User: What surface does this minibinder cover on its target, alkyl hydroperoxide reductase C from Acetobacteraceae?

Target: MSEAGDNPVIPPLRIGEKAPDFRARTTQGMVTLGGLRGRWVILMAHPASFTPVCTSEFIAMAHHEPAFRRRNCVVLGLSVDSLASHLAWVDLIKERFDVEIPFPIIEDPSLELSRIYGMLDPSAQDSATARAVRVIDPEGVLQASLTYPATVGRSIAEMLRLLEALQEVERSHVVTPEGWHPGQPTLAPPAQTQQAMRRRGRSWFLHPKGKECADQSSQGDDEEG

Starting binder: MTEDERRLLRALKAQARRKGGPESDAEEAFRRIMEKLPEQVEAIKKVLMEKYGFPREEVERAVGQIMLTLYRNGVIDFLLYF

Here is the predicted structure of the unmutated complex.
Amino acid sequence: MSEAGDNPVIPPLRIGEKAPDFRARTTQGMVTLGGLRGRWVILMAHPASFTPVCTSEFIAMAHHEPAFRRRNCVVLGLSVDSLASHLAWVDLIKERFDVEIPFPIIEDPSLELSRIYGMLDPSAQDSATARAVRVIDPEGVLQASLTYPATVGRSIAEMLRLLEALQEVERSHVVTPEGWHPGQPTLAPPAQTQQAMRRRGRSWFLHPKGKECADQSSQGDDEEG
Amino acid sequence: MTEDERRLLRALKAQARRKGGPESDAEEAFRRIMEKLPEQVEAIKKVLMEKYGFPREEVERAVGQIMLTLYRNGVIDFLLYF
């Protein structure tokens, strides 16, 4: 029996789960998450239009958007602000900074999408979106989740690096070390048997993908648990 | 003067003190904001009505929310940079 008028408890969205579907009005028309299958999606929530931190982030994302697009990634902005607020903001960014915002911005004044994605700031009394990011893969699965305090602007370059690392993991069945950028060595997945570990020797956890060791093995692509 | 405007002036005075400057710097900044803000607000309303065709009632509501948010966050002066 549901309790009318209560805020339902929405389970946390977990990495590895299907992201909730949605249909939303944006500054560029209607978008559905299902219609974006086959592409990576970065859902970038922002606390408020017309504020300095958010404006700096949107300008930076606009500059980086071609790099995301070249990597088969759609960027979607989101906040609880109205469509009118977002359209005015985009226009004034163009007018003042000569920057076109090339990605859609979702309006969520009902808070429905923000709640489902766990992107409401729990400390805000006036219903503000958190400074949050959700990275969704081409199969609609959540692969990464970031949440920043309202006072710290996000690094768009880091979001691109994260996407590149996730794509390399998917493409090559590897893991990436700290701070990895394309072109740097990757790591083989952890060995699952004592035999595979012994073949890797003293640096068993740092085993670049594709390198041949003295004791060659195909064990690096065996993911049995 | 509204409560939001009083809050803004208090914030500007606190900023001036943190920089080691006189409160008259804050009063000058406040005056400049109050002189320029109505023009920028009207420009936003004009874009929403003329370019995007929003009805006046919706435009007034959207602009009211923008202003409230900017005042509450102490960044109303940022609107003048657009």

Model: It covers a largely hydrophobic patch formed by the target's F50 loop and the helix carrying A84, L87, A88, W89 and L92, with target D81, D91 and D126 around the rim. All structures and outcomes here are computed predictions, and none comes from an experiment.

User: What does K51R do in the binder's third helix?

Model: Binder K51 lies against target D91 and forms a salt bridge with it. The trial comes out about level in the prediction, so the starting design remains the current lead. Arginine makes the same contacts, suggesting that either positive side chain serves.

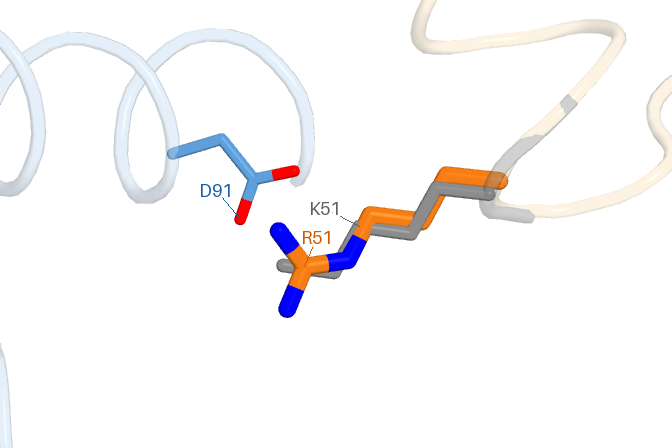
K51R beside target D91, with the old side chain gray, the new one orange and target residues blue. Throughout, dashed lines are the polar contacts of just the one model drawn; only those that persist from model to model count as bonds in the text.

User: And Y52L, next door?

Model: Binder Y52 touches target L87 and D91, hydrogen bonding to the latter. Leucine comes out ahead in the prediction and joins the current lead. It keeps only the L87 contact, but binder I44, V47 and Q65 now reach target F50, L92 and D81, respectively. That resettling may outweigh the losses, which include binder R72's salt bridge to target D126.

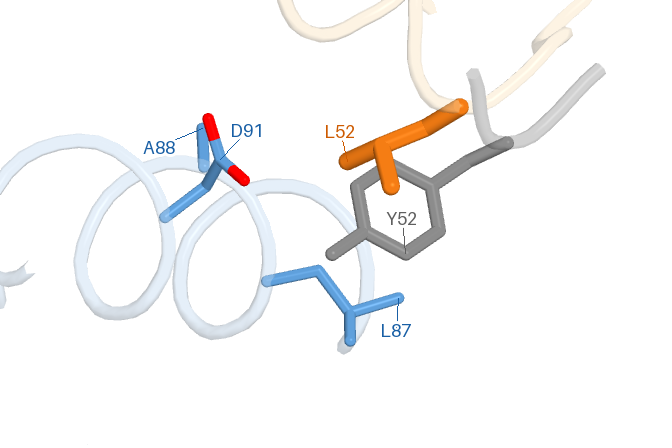
Y52L with target L87, A88 and D91.

User: What about F82N, at the binder's C-terminus?

Model: F82 sits among target F50, W89, L92, I93 and F97. This variant falls far behind in the prediction, and cannot be placed on the target with confidence. A small polar amide is probably a poor substitute for a ring in so hydrophobic a pocket.

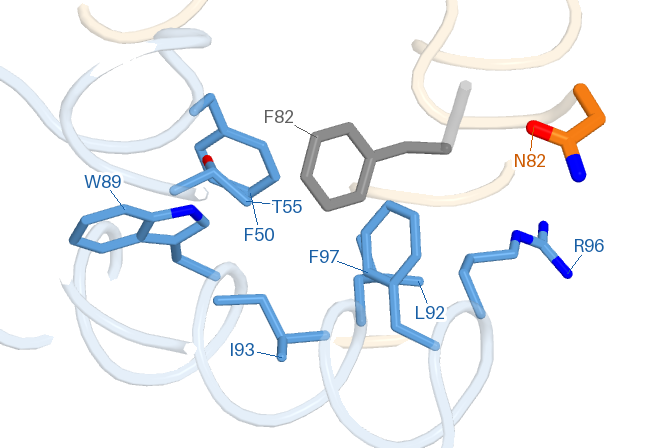
F82N laid onto the earlier design's pose, with target F50, W89, L92, I93 and F97.

User: How does F54I fare?

Model: Binder F54, in the loop after the third helix, covers target A84 and L87. The prediction puts isoleucine far behind. It makes no lasting target contact, and binder Q65 leaves target D81. The branched side chain seems to lack the ring's reach.

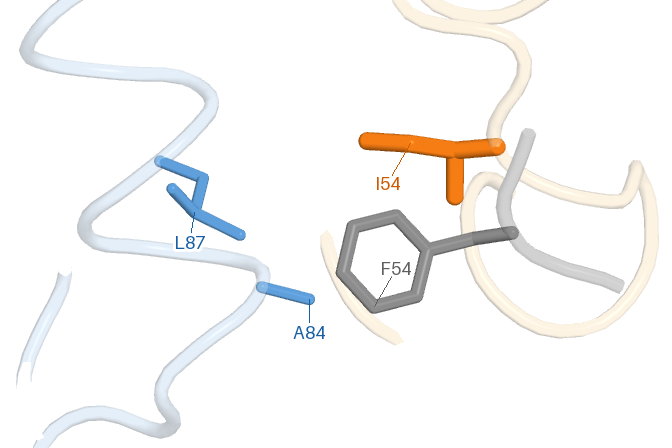
F54I with target A84 and L87.

User: What happens with G74D?

Model: G74 lies in the loop between the binder's fourth and fifth helices, with no steady contact on the target. Aspartate comes out ahead in the prediction, making Y52L/G74D the current lead. It also stays off the target. Elsewhere, binder K19 gains a backbone-to-backbone hydrogen bond with target S127 and binder R72 regains its bridge to target D126, while binder L70 and L79 leave target F50. The benefit may be indirect, through the loop's shape.

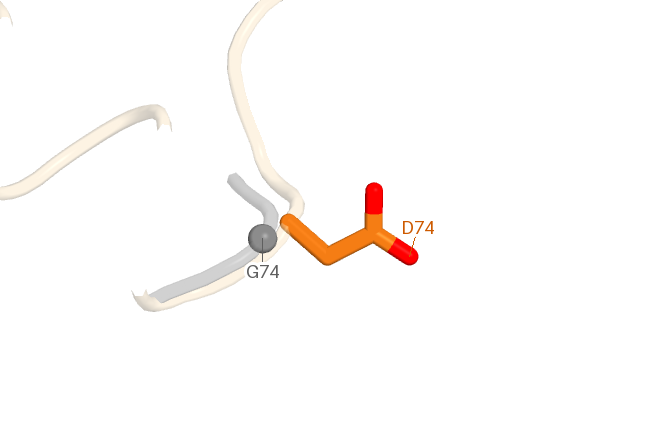
G74D, with no target residue near enough to draw.

User: And L52Y, which restores the tyrosine?

Model: Binder L52 touches just target L87. The two designs come out roughly even in the prediction, so leucine stays. Tyrosine recovers its hydrogen bond to target D91, while binder F82 loses target W89 and F97. Leucine's earlier advantage apparently depends on the rest of the design.

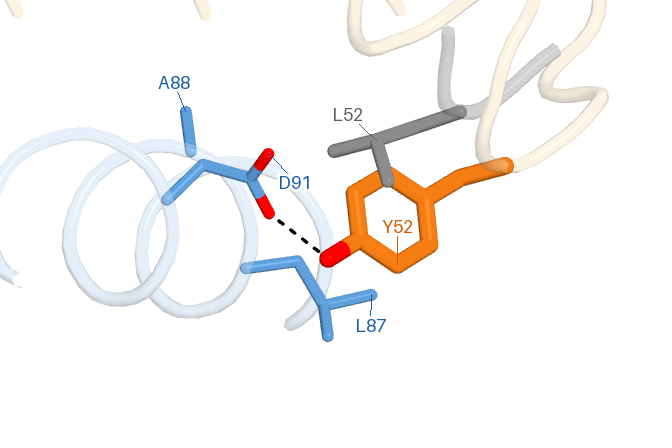
L52Y with target L87, A88 and D91.

User: What does K19E do in the binder's first helix?

Model: K19 rests on target D126 and hydrogen bonds to the backbone of target S127. Glutamate comes out behind in the prediction. Those contacts vanish, as does binder R72's bridge to D126, plausibly because the acidic target loop repels the new negative charge.

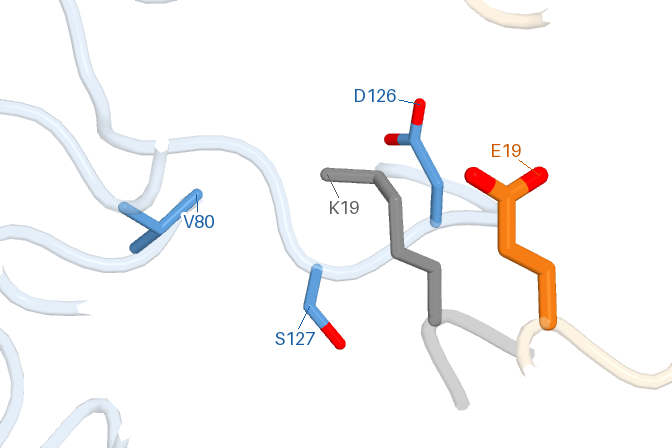
K19E with target V80, D126 and S127.

User: How about L48W?

Model: Binder L48, in the third helix, fits against target A84 and A88. Tryptophan lands far behind in the prediction, and no reliable binding arrangement emerges. The alanines let the helices approach closely, likely leaving too little room for an indole ring.

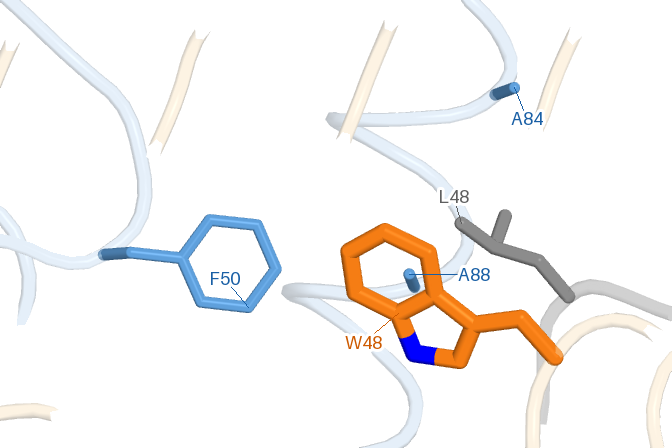
L48W with target F50, A84 and A88.

User: And Q40L, earlier in that helix?

Model: Binder Q40 has no consistent target contact. The mutation comes out far behind in the prediction. Leucine only grazes target L92, and binder K19 loses its hold on target D126 and S127. The local contacts do not explain so large a drop.

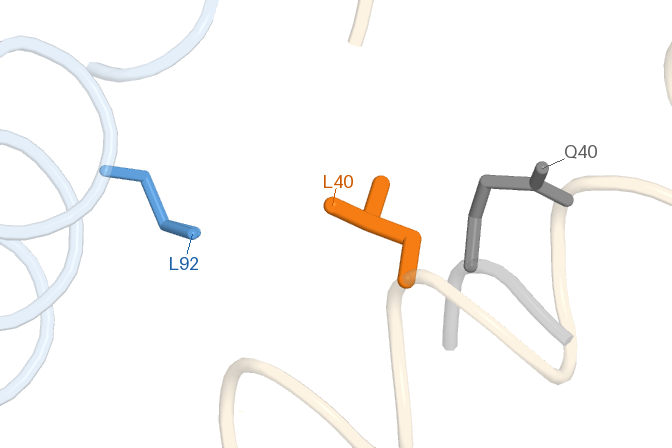
Q40L beside target L92.

User: What comes of I66Y in the binder's fourth helix?

Model: I66 nestles against target F50 and S85. With tyrosine, the design is far behind in the prediction and its position on the target becomes uncertain. The long, rigid ring probably crowds a space that fits isoleucine.

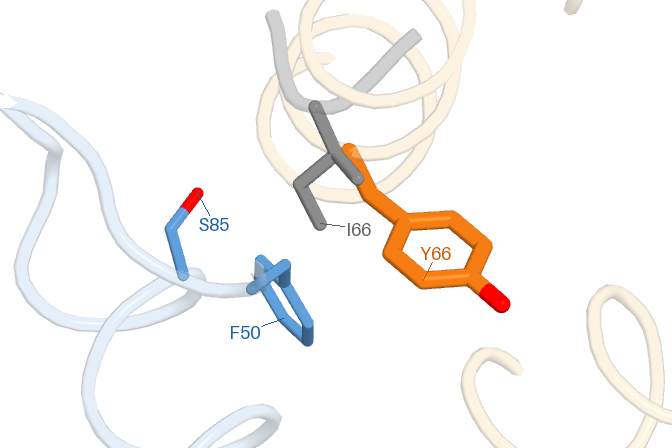
I66Y with target F50 and S85.

User: What about its neighbor, with Q65E?

Model: Binder Q65 leans on target D81. Glutamate comes out ahead in the prediction, so the current lead becomes Y52L/Q65E/G74D. E65 touches target D81 and S82, and hydrogen bonds to the S82 backbone and the side chains of target S82 and S85. Binder K19 also settles against target S127. A carboxylate is a strong hydrogen-bond acceptor, which seems to outweigh the like charge of nearby D81.

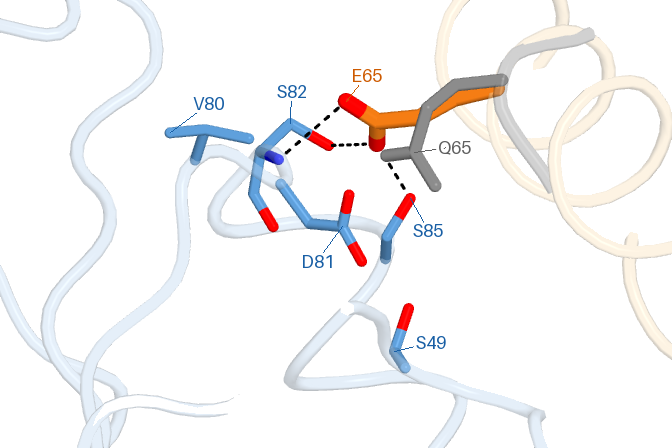
Q65E with target D81, S82 and S85.

User: How does F82Y compare with the current lead?

Model: Binder F82 now contacts target F50, W89, L92 and F97, and its backbone bonds to target R96. Tyrosine comes out behind in the prediction. It keeps the ring contacts and hydrogen bonds to target T55 and W89, but the R96 bond goes. The new bonds may not repay the cost of burying a hydroxyl.

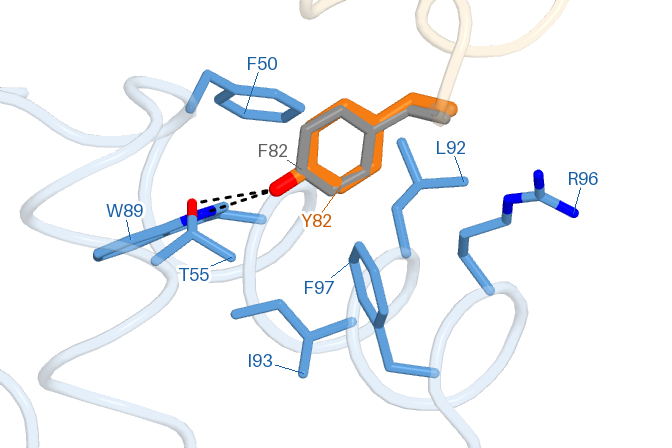
F82Y among target F50, T55, W89, L92, R96 and F97.

User: And the charge reversal R72E?

Model: R72, in the binder's fourth helix, lies against target D126 in a salt bridge. The prediction leaves this trial far behind. Glutamate puts a negative charge beside D126, and binder K19 loses hydrogen bonds to target S127. Repulsion is the likely cause, and unlike binder E65, this acid gains no compensating bonds.

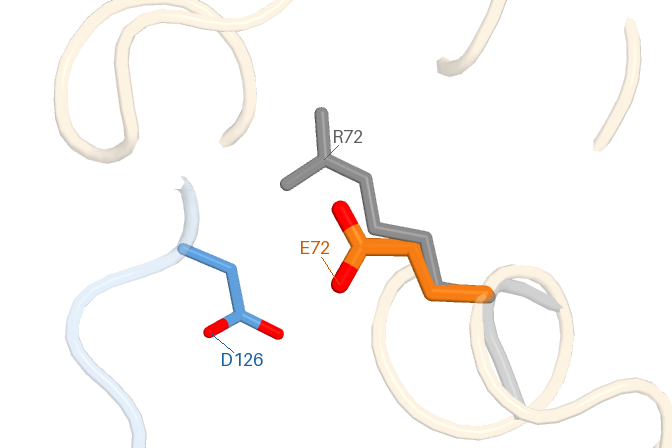
R72E beside target D126.

User: What does F54V do?

Model: The binder's F54 ring still spans target A84 and L87. Valine comes out far behind in the prediction. It reaches only A84, and binder K19 shifts from target D126 to a salt bridge with target D81. Together with the isoleucine result, this suggests that a hydrophobic side chain here also needs enough reach.

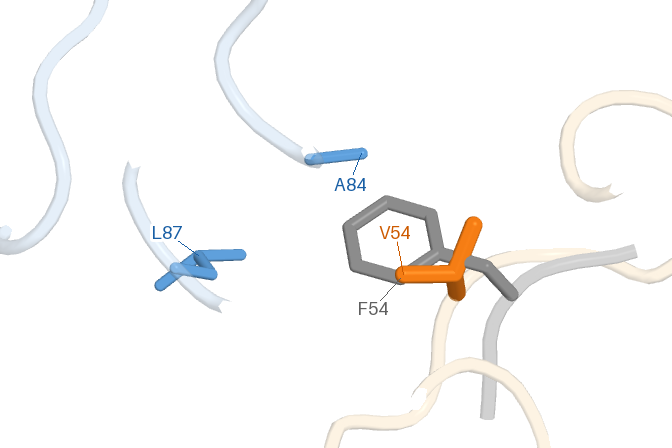
F54V with target A84 and L87.

User: How does I66T turn out?

Model: In the current lead, binder I66 still meets target F50 and S85. Threonine drops far behind in the prediction, although it touches F50 and hydrogen bonds to S85. Binder K19 also loses its backbone pairing with target S127. Since the larger tyrosine fares badly too, the site appears to prefer a medium-sized, fully nonpolar side chain.

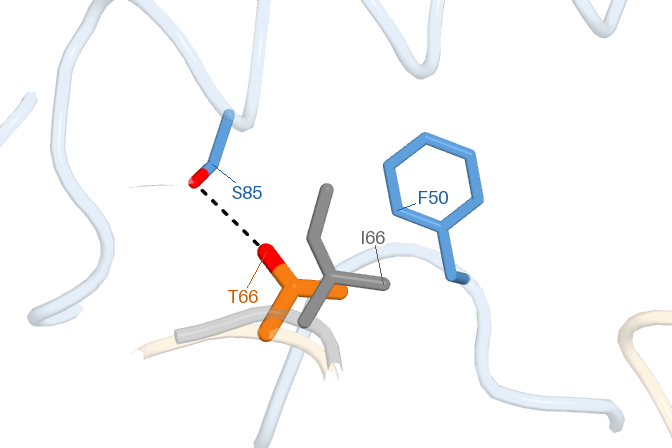
I66T with target F50 and S85.

User: What about E65G?

Model: Binder E65 sits by target D81 and bonds to target S82 and S85. Glycine comes out far behind in the prediction. All those contacts disappear, and binder K19 loses contacts with target D126 and S127. This fits a real role for the serine bonds, though glycine may also loosen the helix.

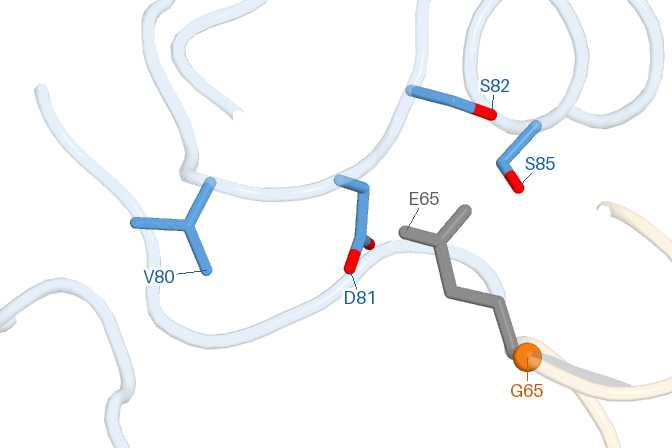
E65G with target D81, S82 and S85.

User: And K19Y?

Model: Binder K19 lies along target D126 and S127, hydrogen bonding with the serine. The prediction places tyrosine behind. It touches both residues but makes none of the hydrogen bonds. Glutamate loses them too, so those bonds, and perhaps the positive charge, seem to matter beyond simple contact.

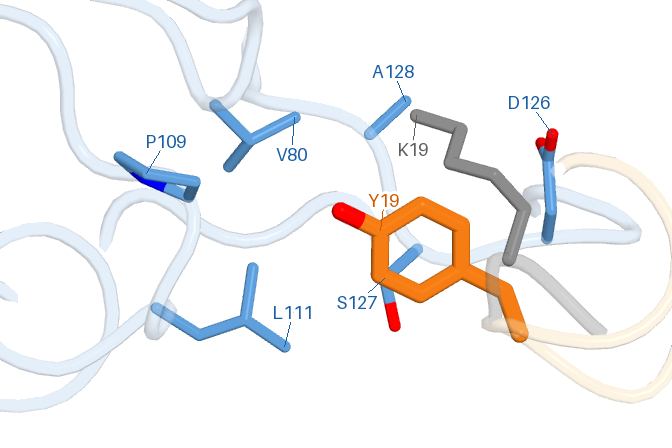
K19Y with target V80, D126, S127 and A128.

User: What happens with V75K in the binder's fifth helix?

Model: V75 rests on target P52. Lysine comes out behind in the prediction. It keeps P52 and adds target T51, but binder K19 loses its backbone pairing with target S127, and binder A62 leaves target A84. A long, charged side chain on this small patch may shift how the binder sits.

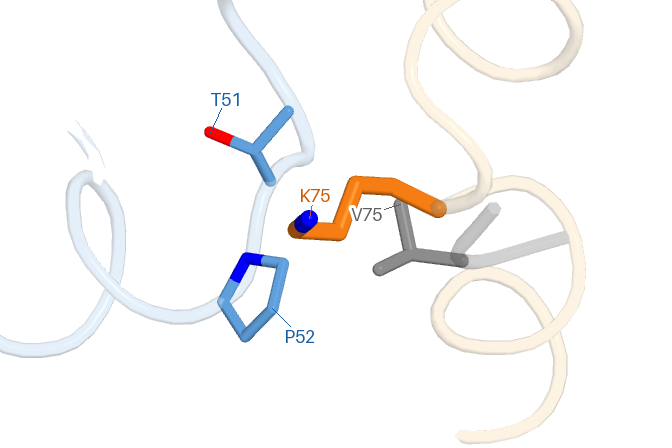
V75K with target T51 and P52.

User: Which design is best overall?

Model: Y52L/Q65E/G74D comes out far ahead of the start in the prediction, with a confidently modelled interface.

Final binder: MTEDERRLLRALKAQARRKGGPESDAEEAFRRIMEKLPEQVEAIKKVLMEKLGFPREEVERAVGEIMLTLYRNDVIDFLLYF

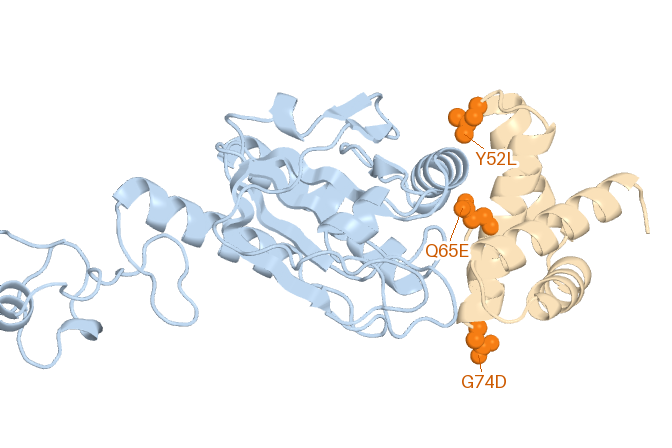
The whole final complex, with the target pale blue, the binder pale orange and the Y52L/Q65E/G74D side chains as orange spheres.

User: What does this target want from a binder?

Model: The predictions favor a closely fitted hydrophobic center. That means binder F82 in the pocket of target F50, W89, L92 and F97, binder I66 against target F50 and S85, binder L48 over target A84 and A88, and binder F54 across target A84 and L87. Compact V75 suits target P52. Binder F78 also covers the target's F50 loop, though no trial tests it.

At the rim, they favor an acceptor, binder E65, for target S82 and S85, and positive binder K19 and R72 by target D126 and S127. Binder position 51 takes lysine or arginine opposite target D91, and position 52 takes leucine or, with D74 present, tyrosine. Binder positions without steady contacts count as well: aspartate is preferred to glycine at 74, and glutamine to leucine at 40.

The predictions disfavor bulky rings at binder positions 48 and 66, shorter branched side chains at 54, polar groups at 66 and 82, lysine at 75, glycine at 65, tyrosine at 19, and acids facing target D126.